The surface covered by this nanobody, on an endonuclease from the Terrabacteria group, consists mainly of a largely hydrophobic β-strand and a neighbouring helix, with charged and polar side chains among them.

Target sequence: MATVYLLHFARPISDAHTTQHYLGSTADLEKRLHQHQTGQSQARLPTVAHDLGIEMILARTWRGGHDLERRLKNRHEGKRLCPICNPRALARAGAQEK

Starting nanobody: QVQLVESGGGSVQAGGSLRLSCAASGNIDSILAMGWFRQAPGKEREGVAALITTSGRAYYADSVKGRFTVSLDNAKNTVYLQMNSLKPEDTALYYCAAGGVFRLTSWYPSRYYDYWGQGTQVTVSA

The two are predicted to dock like this:
Amino acid sequence: MATVYLLHFARPISDAHTTQHYLGSTADLEKRLHQHQTGQSQARLPTVAHDLGIEMILARTWRGGHDLERRLKNRHEGKRLCPICNPRALARAGAQEK
Amino acid sequence: QVQLVESGGGSVQAGGSLRLSCAASGNIDSILAMGWFRQAPGKEREGVAALITTSGRAYYADSVKGRFTVSLDNAKNTVYLQMNSLKPEDTALYYCAAGGVFRLTSWYPSRYYDYWGQGTQVTVSA
């Protein structure tokens, strides 16, 4: 049903800003990823990444909606959740939070 | 560590159908991308189809769109490639591949996939 997802940007969005991740939630992951790929998602960070030609990588998904997205954003930096940046991210069995 | 084992290859006349299977084992909960590649003699390995394992969204090479279908059975940890309306140019060694992430820019470069099966032969005669 609803999916929370983590995008990893292949490089930082700007020299003054080290942000390389975006957490989002959606009822339709296929449509949402297409919006990000085409710069039409209305989300600031993925749109900037798209406009700058920065590769966006789907690094993780969870089964959950906006409440889960908000909890993940409030408790964690994106790099700690990301298996690319933190090889131990999946060892805690993120699926159990569904 | 993920292991992939293909099966279902064989010989068929043009116009026929085959269904390839790829059973995955090991640390499969870490996999977000699975797909199929093929390599004909004297040619480079090319992407055939891939999917995002958590949503089932599928991607296809133009040469197989409308003829091939990739799907996932989560209960069996098995990816399938249903190949219909087979042509002699579909003759190749078919490989199953898997990766821990899915790259939004493109699905078809083989370097994006970390795990590979040994391949299963598909031969389509005129």

All structures here are predicted, and every verdict on binding is computed from them rather than measured. Numbering runs sequentially along each chain, with no antibody scheme.

At the start, the binder's CDR3 loop pairs with the strand through backbone hydrogen bonds, from Phe102 to target Leu58 and from Leu104 to target Met56. CDR1 lies further along the strand, and CDR2 reaches the helix. Each round changes binder residues in the current lead, initially the starting design.

## Round 1: positions 102 and 104

What does p.Phe102Lys/p.Leu104Phe do in CDR3?

Prediction: Predicted affinity falls sharply. Both original residues bond to the strand, and Leu104 also rests against target Leu33, Gln37 and Met56. The variant cannot be placed reliably, and either the new charge or the bulkier ring could be responsible.

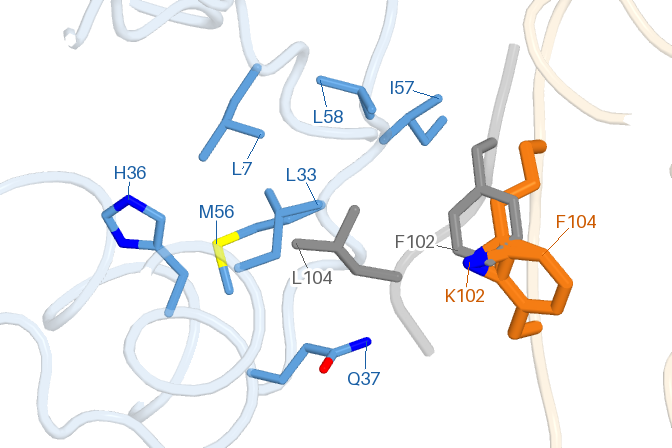
p.Phe102Lys/p.Leu104Phe is overlaid on the earlier pose near target Met56 and Leu58, with old side chains gray, new ones orange and target residues blue. Throughout, dashed lines are the polar contacts of just the one model drawn; the text goes by what most predictions agree on, which may be fewer bonds.

## Round 2: positions 30 and 104

How does p.Ser30Leu/p.Leu104Val fare?

Prediction: It ranks far worse, with no dependable pose. Ser30 in CDR1 only grazes target Leu90, whereas Leu104 spans helix and strand. Shortening the latter is the likelier cause, though the changes are not separated.

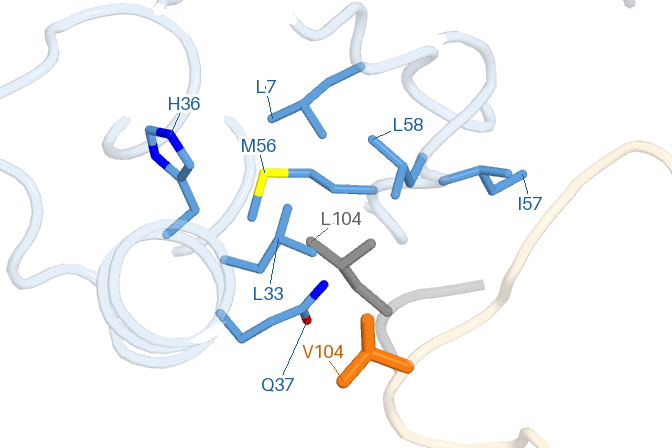
p.Leu104Val is shown with target Leu33, Gln37 and Met56.

## Round 3: positions 54 and 105

What follows from p.Thr54Asp/p.Thr105Ser?

Prediction: The pair underperforms in silico. In the current lead, Thr54 of CDR2 touches target Thr61, and Thr105 of CDR3 hydrogen-bonds to target Glu55. The variant's placement is uncertain. Partly burying a charged aspartate could be costly, but this round alone cannot assign blame.

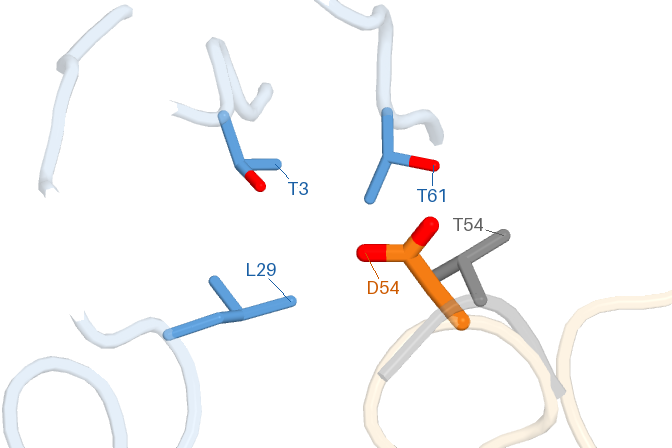
p.Thr54Asp appears beside target Thr3, Leu29 and Thr61.

## Round 4: positions 32 and 54

Where does p.Leu32Val/p.Thr54Val rank?

Prediction: It ranks much worse. Leu32 in CDR1 normally covers target Leu58, Ala59 and Arg60, while Thr54 meets target Thr61. A shorter side chain at 32 may fail to reach across the strand, although no trustworthy pose is available to check this.

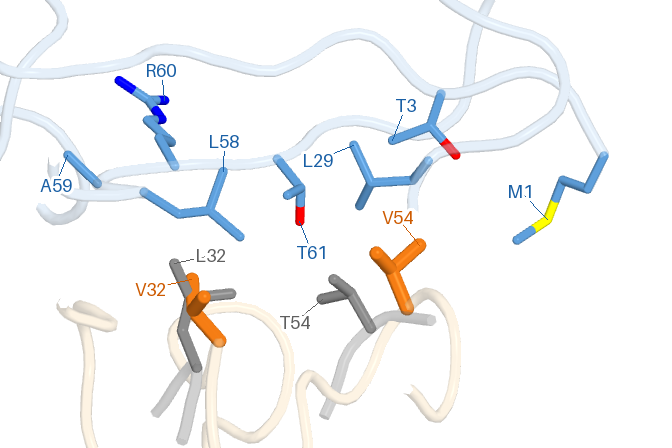
p.Leu32Val/p.Thr54Val is drawn with target Leu58, Ala59, Arg60 and Thr61.

## Round 5: position 105

What does p.Thr105Ser do alone?

Prediction: Predicted affinity is about level, and the change is not kept. Serine still touches target Glu55, here without the hydrogen bond. Threonine's methyl group seems dispensable, which points to the aspartate as the liability in round 3.

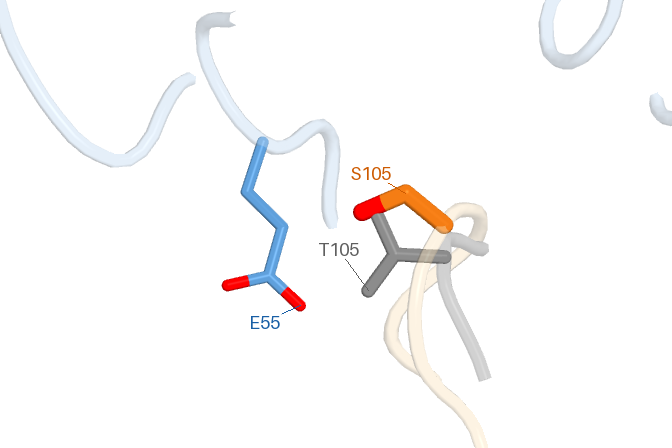
p.Thr105Ser is shown next to target Glu55.

## Round 6: position 104

How does p.Leu104Gln compare with the current lead?

Prediction: The predicted effect is strongly negative. Leucine's contacts with target Leu33, Gln37 and Met56 give way to an unresolved pose. A polar amide probably suits this largely hydrophobic site poorly.

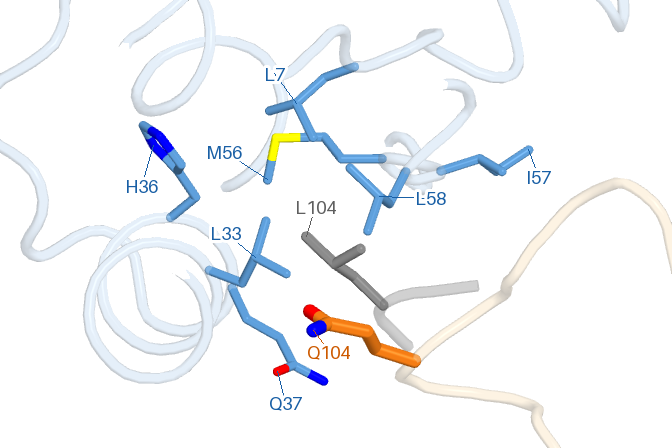
p.Leu104Gln appears among target Leu33, Gln37 and Met56.

## Round 7: positions 52, 55 and 105

What happens with p.Ile52Val/p.Ser55Ala/p.Thr105Ser?

Prediction: Predicted affinity rises greatly, and this becomes the current lead. In CDR2, Val52 meets target Leu33 where isoleucine met Leu58, and Ala55 touches target Glu30 as well as Leu29. Ser105 keeps the hydrogen bond to target Glu55.

Elsewhere, binder Arg57 reaches target His34, binder Tyr59 gains packing and a hydrogen bond with target Gln37, and binder Leu104 leaves target Leu33. Smaller CDR2 side chains may let the loop settle against the helix. Since serine at 105 is neutral alone, the CDR2 pair is the likelier source, but neither member is isolated.

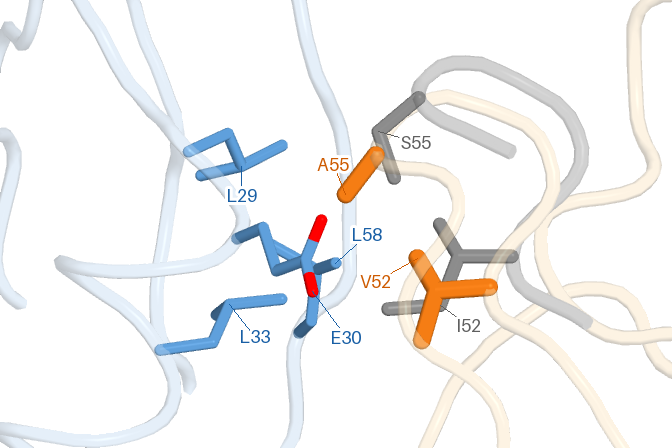
p.Ile52Val/p.Ser55Ala is drawn with target Leu29, Glu30, Leu33 and Leu58.

## Round 8: position 30

What is the effect of p.Ser30Arg?

Prediction: The ranking hardly moves, so serine stays. The longer arginine leans on target Leu90, which serine only brushes, and binder Thr54 and Phe102 register packing on target Thr61 and Leu58, respectively. Extra contact need not improve a design.

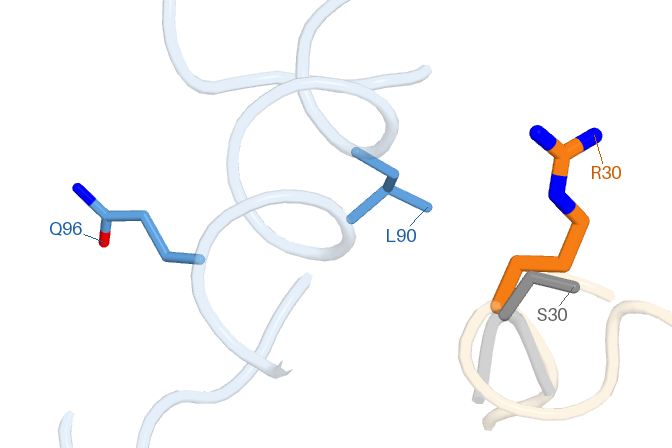
p.Ser30Arg is shown near target Leu90 and Gln96.

## Round 9: positions 32, 101 and 104

How does p.Leu32Val/p.Val101Ala/p.Leu104Glu perform?

Prediction: It underperforms badly in silico and yields no credible pose. In the current lead, Leu32 covers the strand, Val101 touches target Ile57, Ala59 and Ile84, and Leu104 sits among target Leu7, His36, Gln37, Met56 and Leu58. Trimming two hydrophobic side chains and charging a third could each contribute.

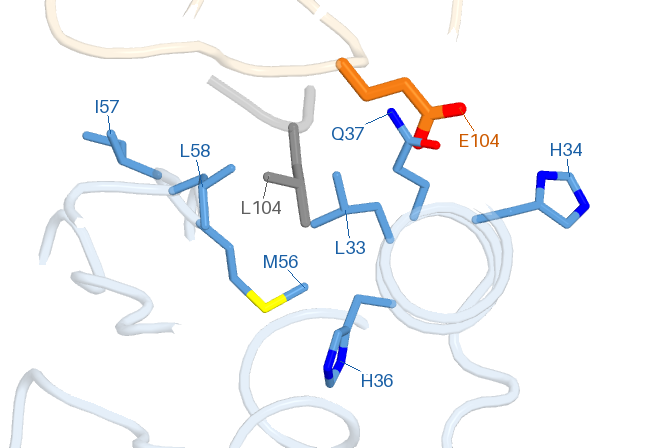
p.Leu104Glu is overlaid on the earlier pose near target His36, Gln37 and Met56.

## Round 10: position 32

What comes of p.Leu32Ile?

Prediction: Predicted affinity falls steeply. Isoleucine keeps target Leu58 and Arg60 but loses Ala59. Binder Tyr59 also stops packing against target Gln37, although Leu104 regains target Leu33. As these side chains are isomers, shape is the likely issue: isoleucine branches nearer the backbone, like the valine in rounds 4 and 9.

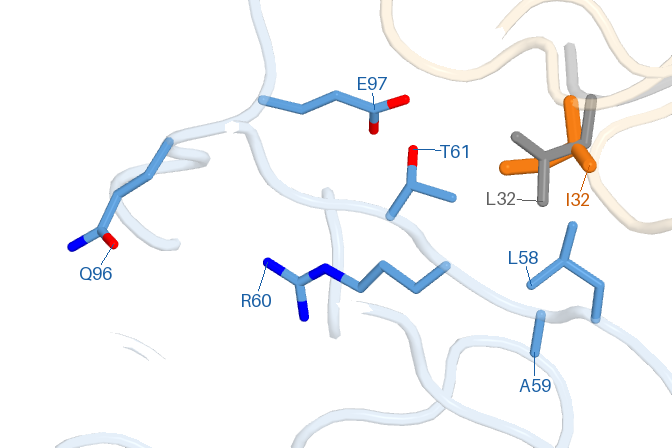
p.Leu32Ile appears with target Leu58, Ala59 and Arg60.

## Round 11: position 104

Where does p.Leu104Ile leave the design?

Prediction: It ranks far worse. Leucine fits between the target's helix and strand, with backbone bonds to Gln37 and Met56, but the isoleucine variant finds no convincing placement. Hydrophobicity alone is apparently insufficient.

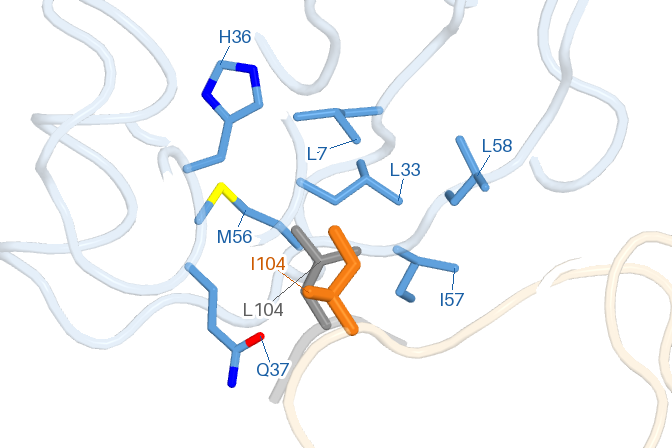
p.Leu104Ile is shown among target Leu7, His36, Gln37 and Met56.

## Round 12: position 59

What does p.Tyr59Leu do in CDR2?

Prediction: The predicted effect is large and negative. Tyrosine offers target Gln37 both packing and a hydrogen bond, while leucine, lacking ring and hydroxyl, scarcely reaches it. CDR3 is affected too: Ser105 loses its bond to target Glu55, and Leu104 trades target Leu7 for Ile57.

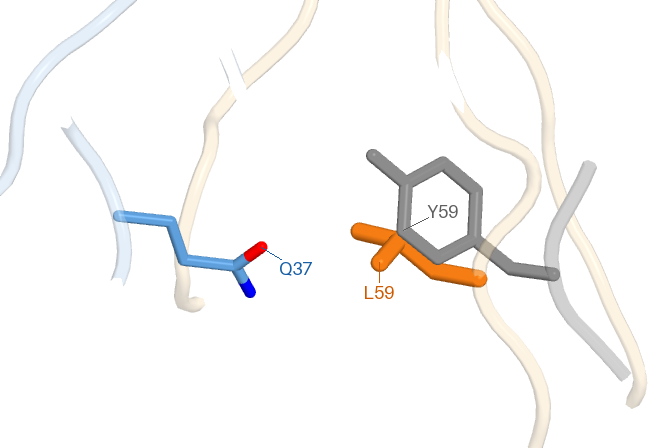
p.Tyr59Leu is drawn beside target Gln37.

## Round 13: position 52

How does p.Val52Pro fare?

Prediction: It underperforms by a wide margin in silico. Valine rests on target Leu33, whereas the proline variant has no settled pose. Proline restricts the backbone and removes an amide hydrogen, so it may distort CDR2.

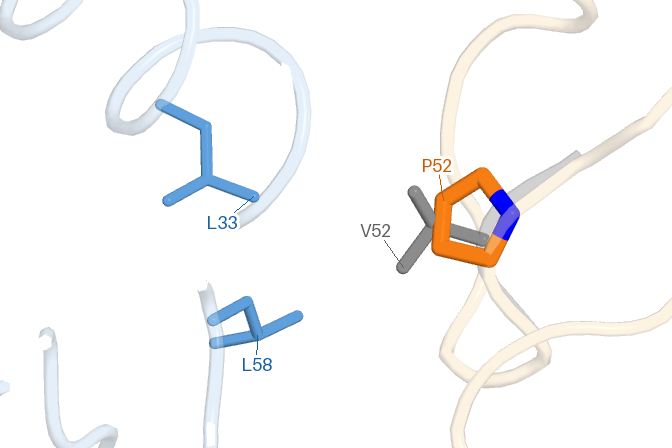
p.Val52Pro appears near target Leu33 and Leu58.

## Round 14: position 103

What follows from p.Arg103Tyr in CDR3?

Prediction: The variant outperforms the current lead in silico and replaces it. Tyrosine gives up arginine's salt bridge to target Glu55 but still lies against Glu55 and Ile57. Binder Leu104 adds target Ile57, and Ser105 gains a backbone hydrogen bond to target Glu55. A rigid ring may seat the loop well enough to outweigh the lost charge pair.

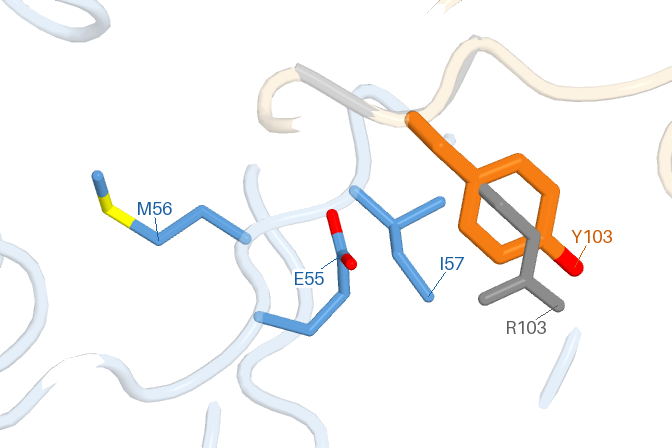
p.Arg103Tyr is shown with target Glu55, Met56 and Ile57.

## Round 15: positions 58 and 100

What is the effect of p.Ala58Thr/p.Gly100Leu?

Prediction: The predicted effect is positive, and both changes are carried forward. Position 58 in CDR2 has no consistent target contact before or after. In CDR3, Gly100 skims target Ala59, while Leu100 has no stable partner. The contacts do not explain the gain, and neither change can be credited alone.

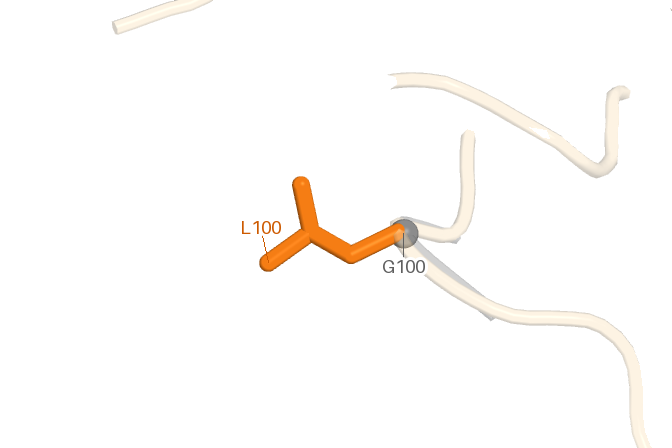
p.Gly100Leu is shown with no target residue close enough to draw.

## Round 16: position 104

How does p.Leu104Tyr compare?

Prediction: Predicted affinity falls a long way. Leucine now contacts target Leu7, His36, Gln37 and Met56 through Leu58. With tyrosine, the complex cannot be modelled with confidence, perhaps because the ring is too large for this pocket.

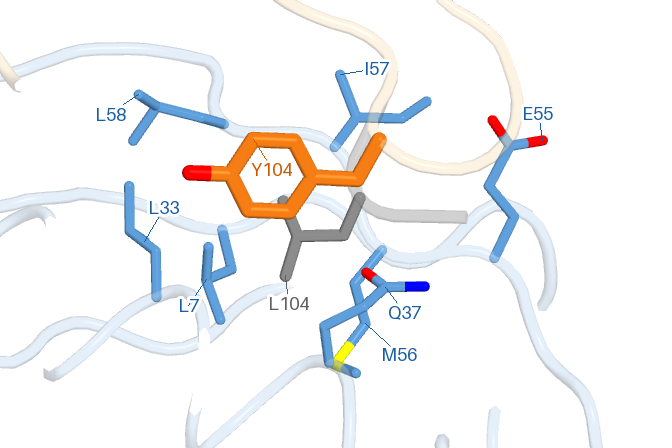
p.Leu104Tyr appears among target Leu7, Leu33, Gln37 and Met56.

## Round 17: position 104

What happens with p.Leu104Met?

Prediction: It ranks worse, so leucine stays. Methionine preserves the backbone bonds, adds one to target Glu55 and touches target Leu33, but loses Leu7, Ile57 and Leu58. New contacts from binder Ser30 to target Leu90 and from Ala55 to target Glu30 do not compensate. The flexible chain seems to fit, but less snugly.

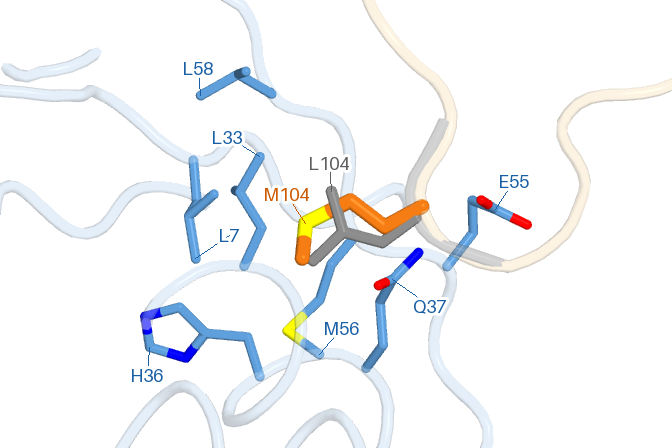
p.Leu104Met is drawn with target Leu33, His36, Gln37 and Met56.

## Round 18: position 54

What does p.Thr54Val do alone?

Prediction: Predicted affinity is essentially unchanged, and threonine remains. Its packing on target Thr61 becomes a glancing touch on Leu29 and Thr61, while binder Ala55 picks up target Glu30. The hydroxyl appears unnecessary, which implicates position 32 in round 4, albeit in a different background.

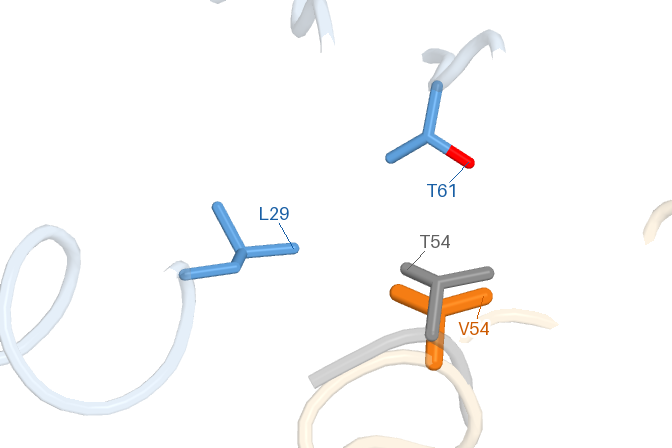
p.Thr54Val is shown beside target Leu29 and Thr61.

## Round 19: position 54

Where does p.Thr54Pro rank?

Prediction: It roughly ties with the current lead and is not adopted. Proline contacts target Leu29 as well as Thr61, and binder Ala55 again meets target Glu30. The loop apparently accommodates a constrained backbone here, unlike at 52.

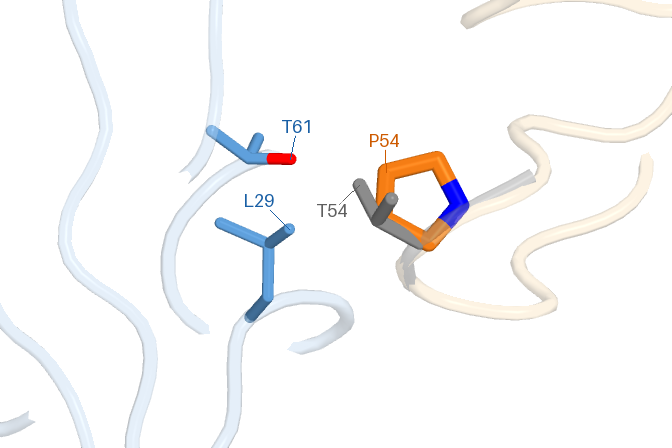
p.Thr54Pro appears with target Leu29 and Thr61.

## What the target asks of a binder

The best design comes from round 15 and carries p.Ile52Val/p.Ser55Ala/p.Ala58Thr/p.Gly100Leu/p.Arg103Tyr/p.Thr105Ser. It ranks far better than the start, and its interface is confidently predicted.

Final nanobody: QVQLVESGGGSVQAGGSLRLSCAASGNIDSILAMGWFRQAPGKEREGVAALVTTAGRTYYADSVKGRFTVSLDNAKNTVYLQMNSLKPEDTALYYCAAGLVFYLSSWYPSRYYDYWGQGTQVTVSA

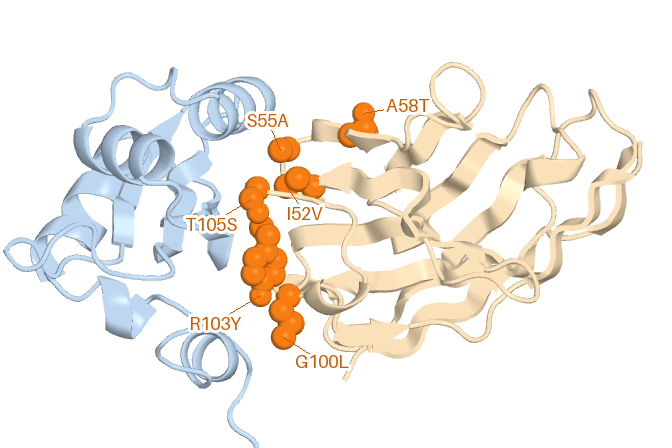
The whole final complex shows the target in pale blue, the binder in pale orange and side chains that differ from the start as orange spheres.

The predictions favor a CDR3 whose backbone pairs with target Met56 and Leu58, supported by precisely shaped hydrophobic side chains. Leucine is preferred at binder position 104, between helix and strand, and at 32, over target Leu58 to Arg60. Binder Val101 and Phe102 add packing, though neither is tested alone. Tyrosine is favored over arginine at 103, and either serine or threonine at 105 suits target Glu55.

Against the helix, the predictions favor small side chains, Val52 and Ala55 taken together, with binder Tyr59 bonding to target Gln37 and binder Arg57 meeting target Glu30 and His34. Binder Thr58 and Leu100 help as a pair for reasons that remain unclear, while arginine at 30 and valine or proline at 54 make little difference.

On this computed evidence, avoid β-branching at 32 and 104, polar or aromatic side chains and even methionine at 104, proline at 52, leucine at 59 and probably aspartate at 54.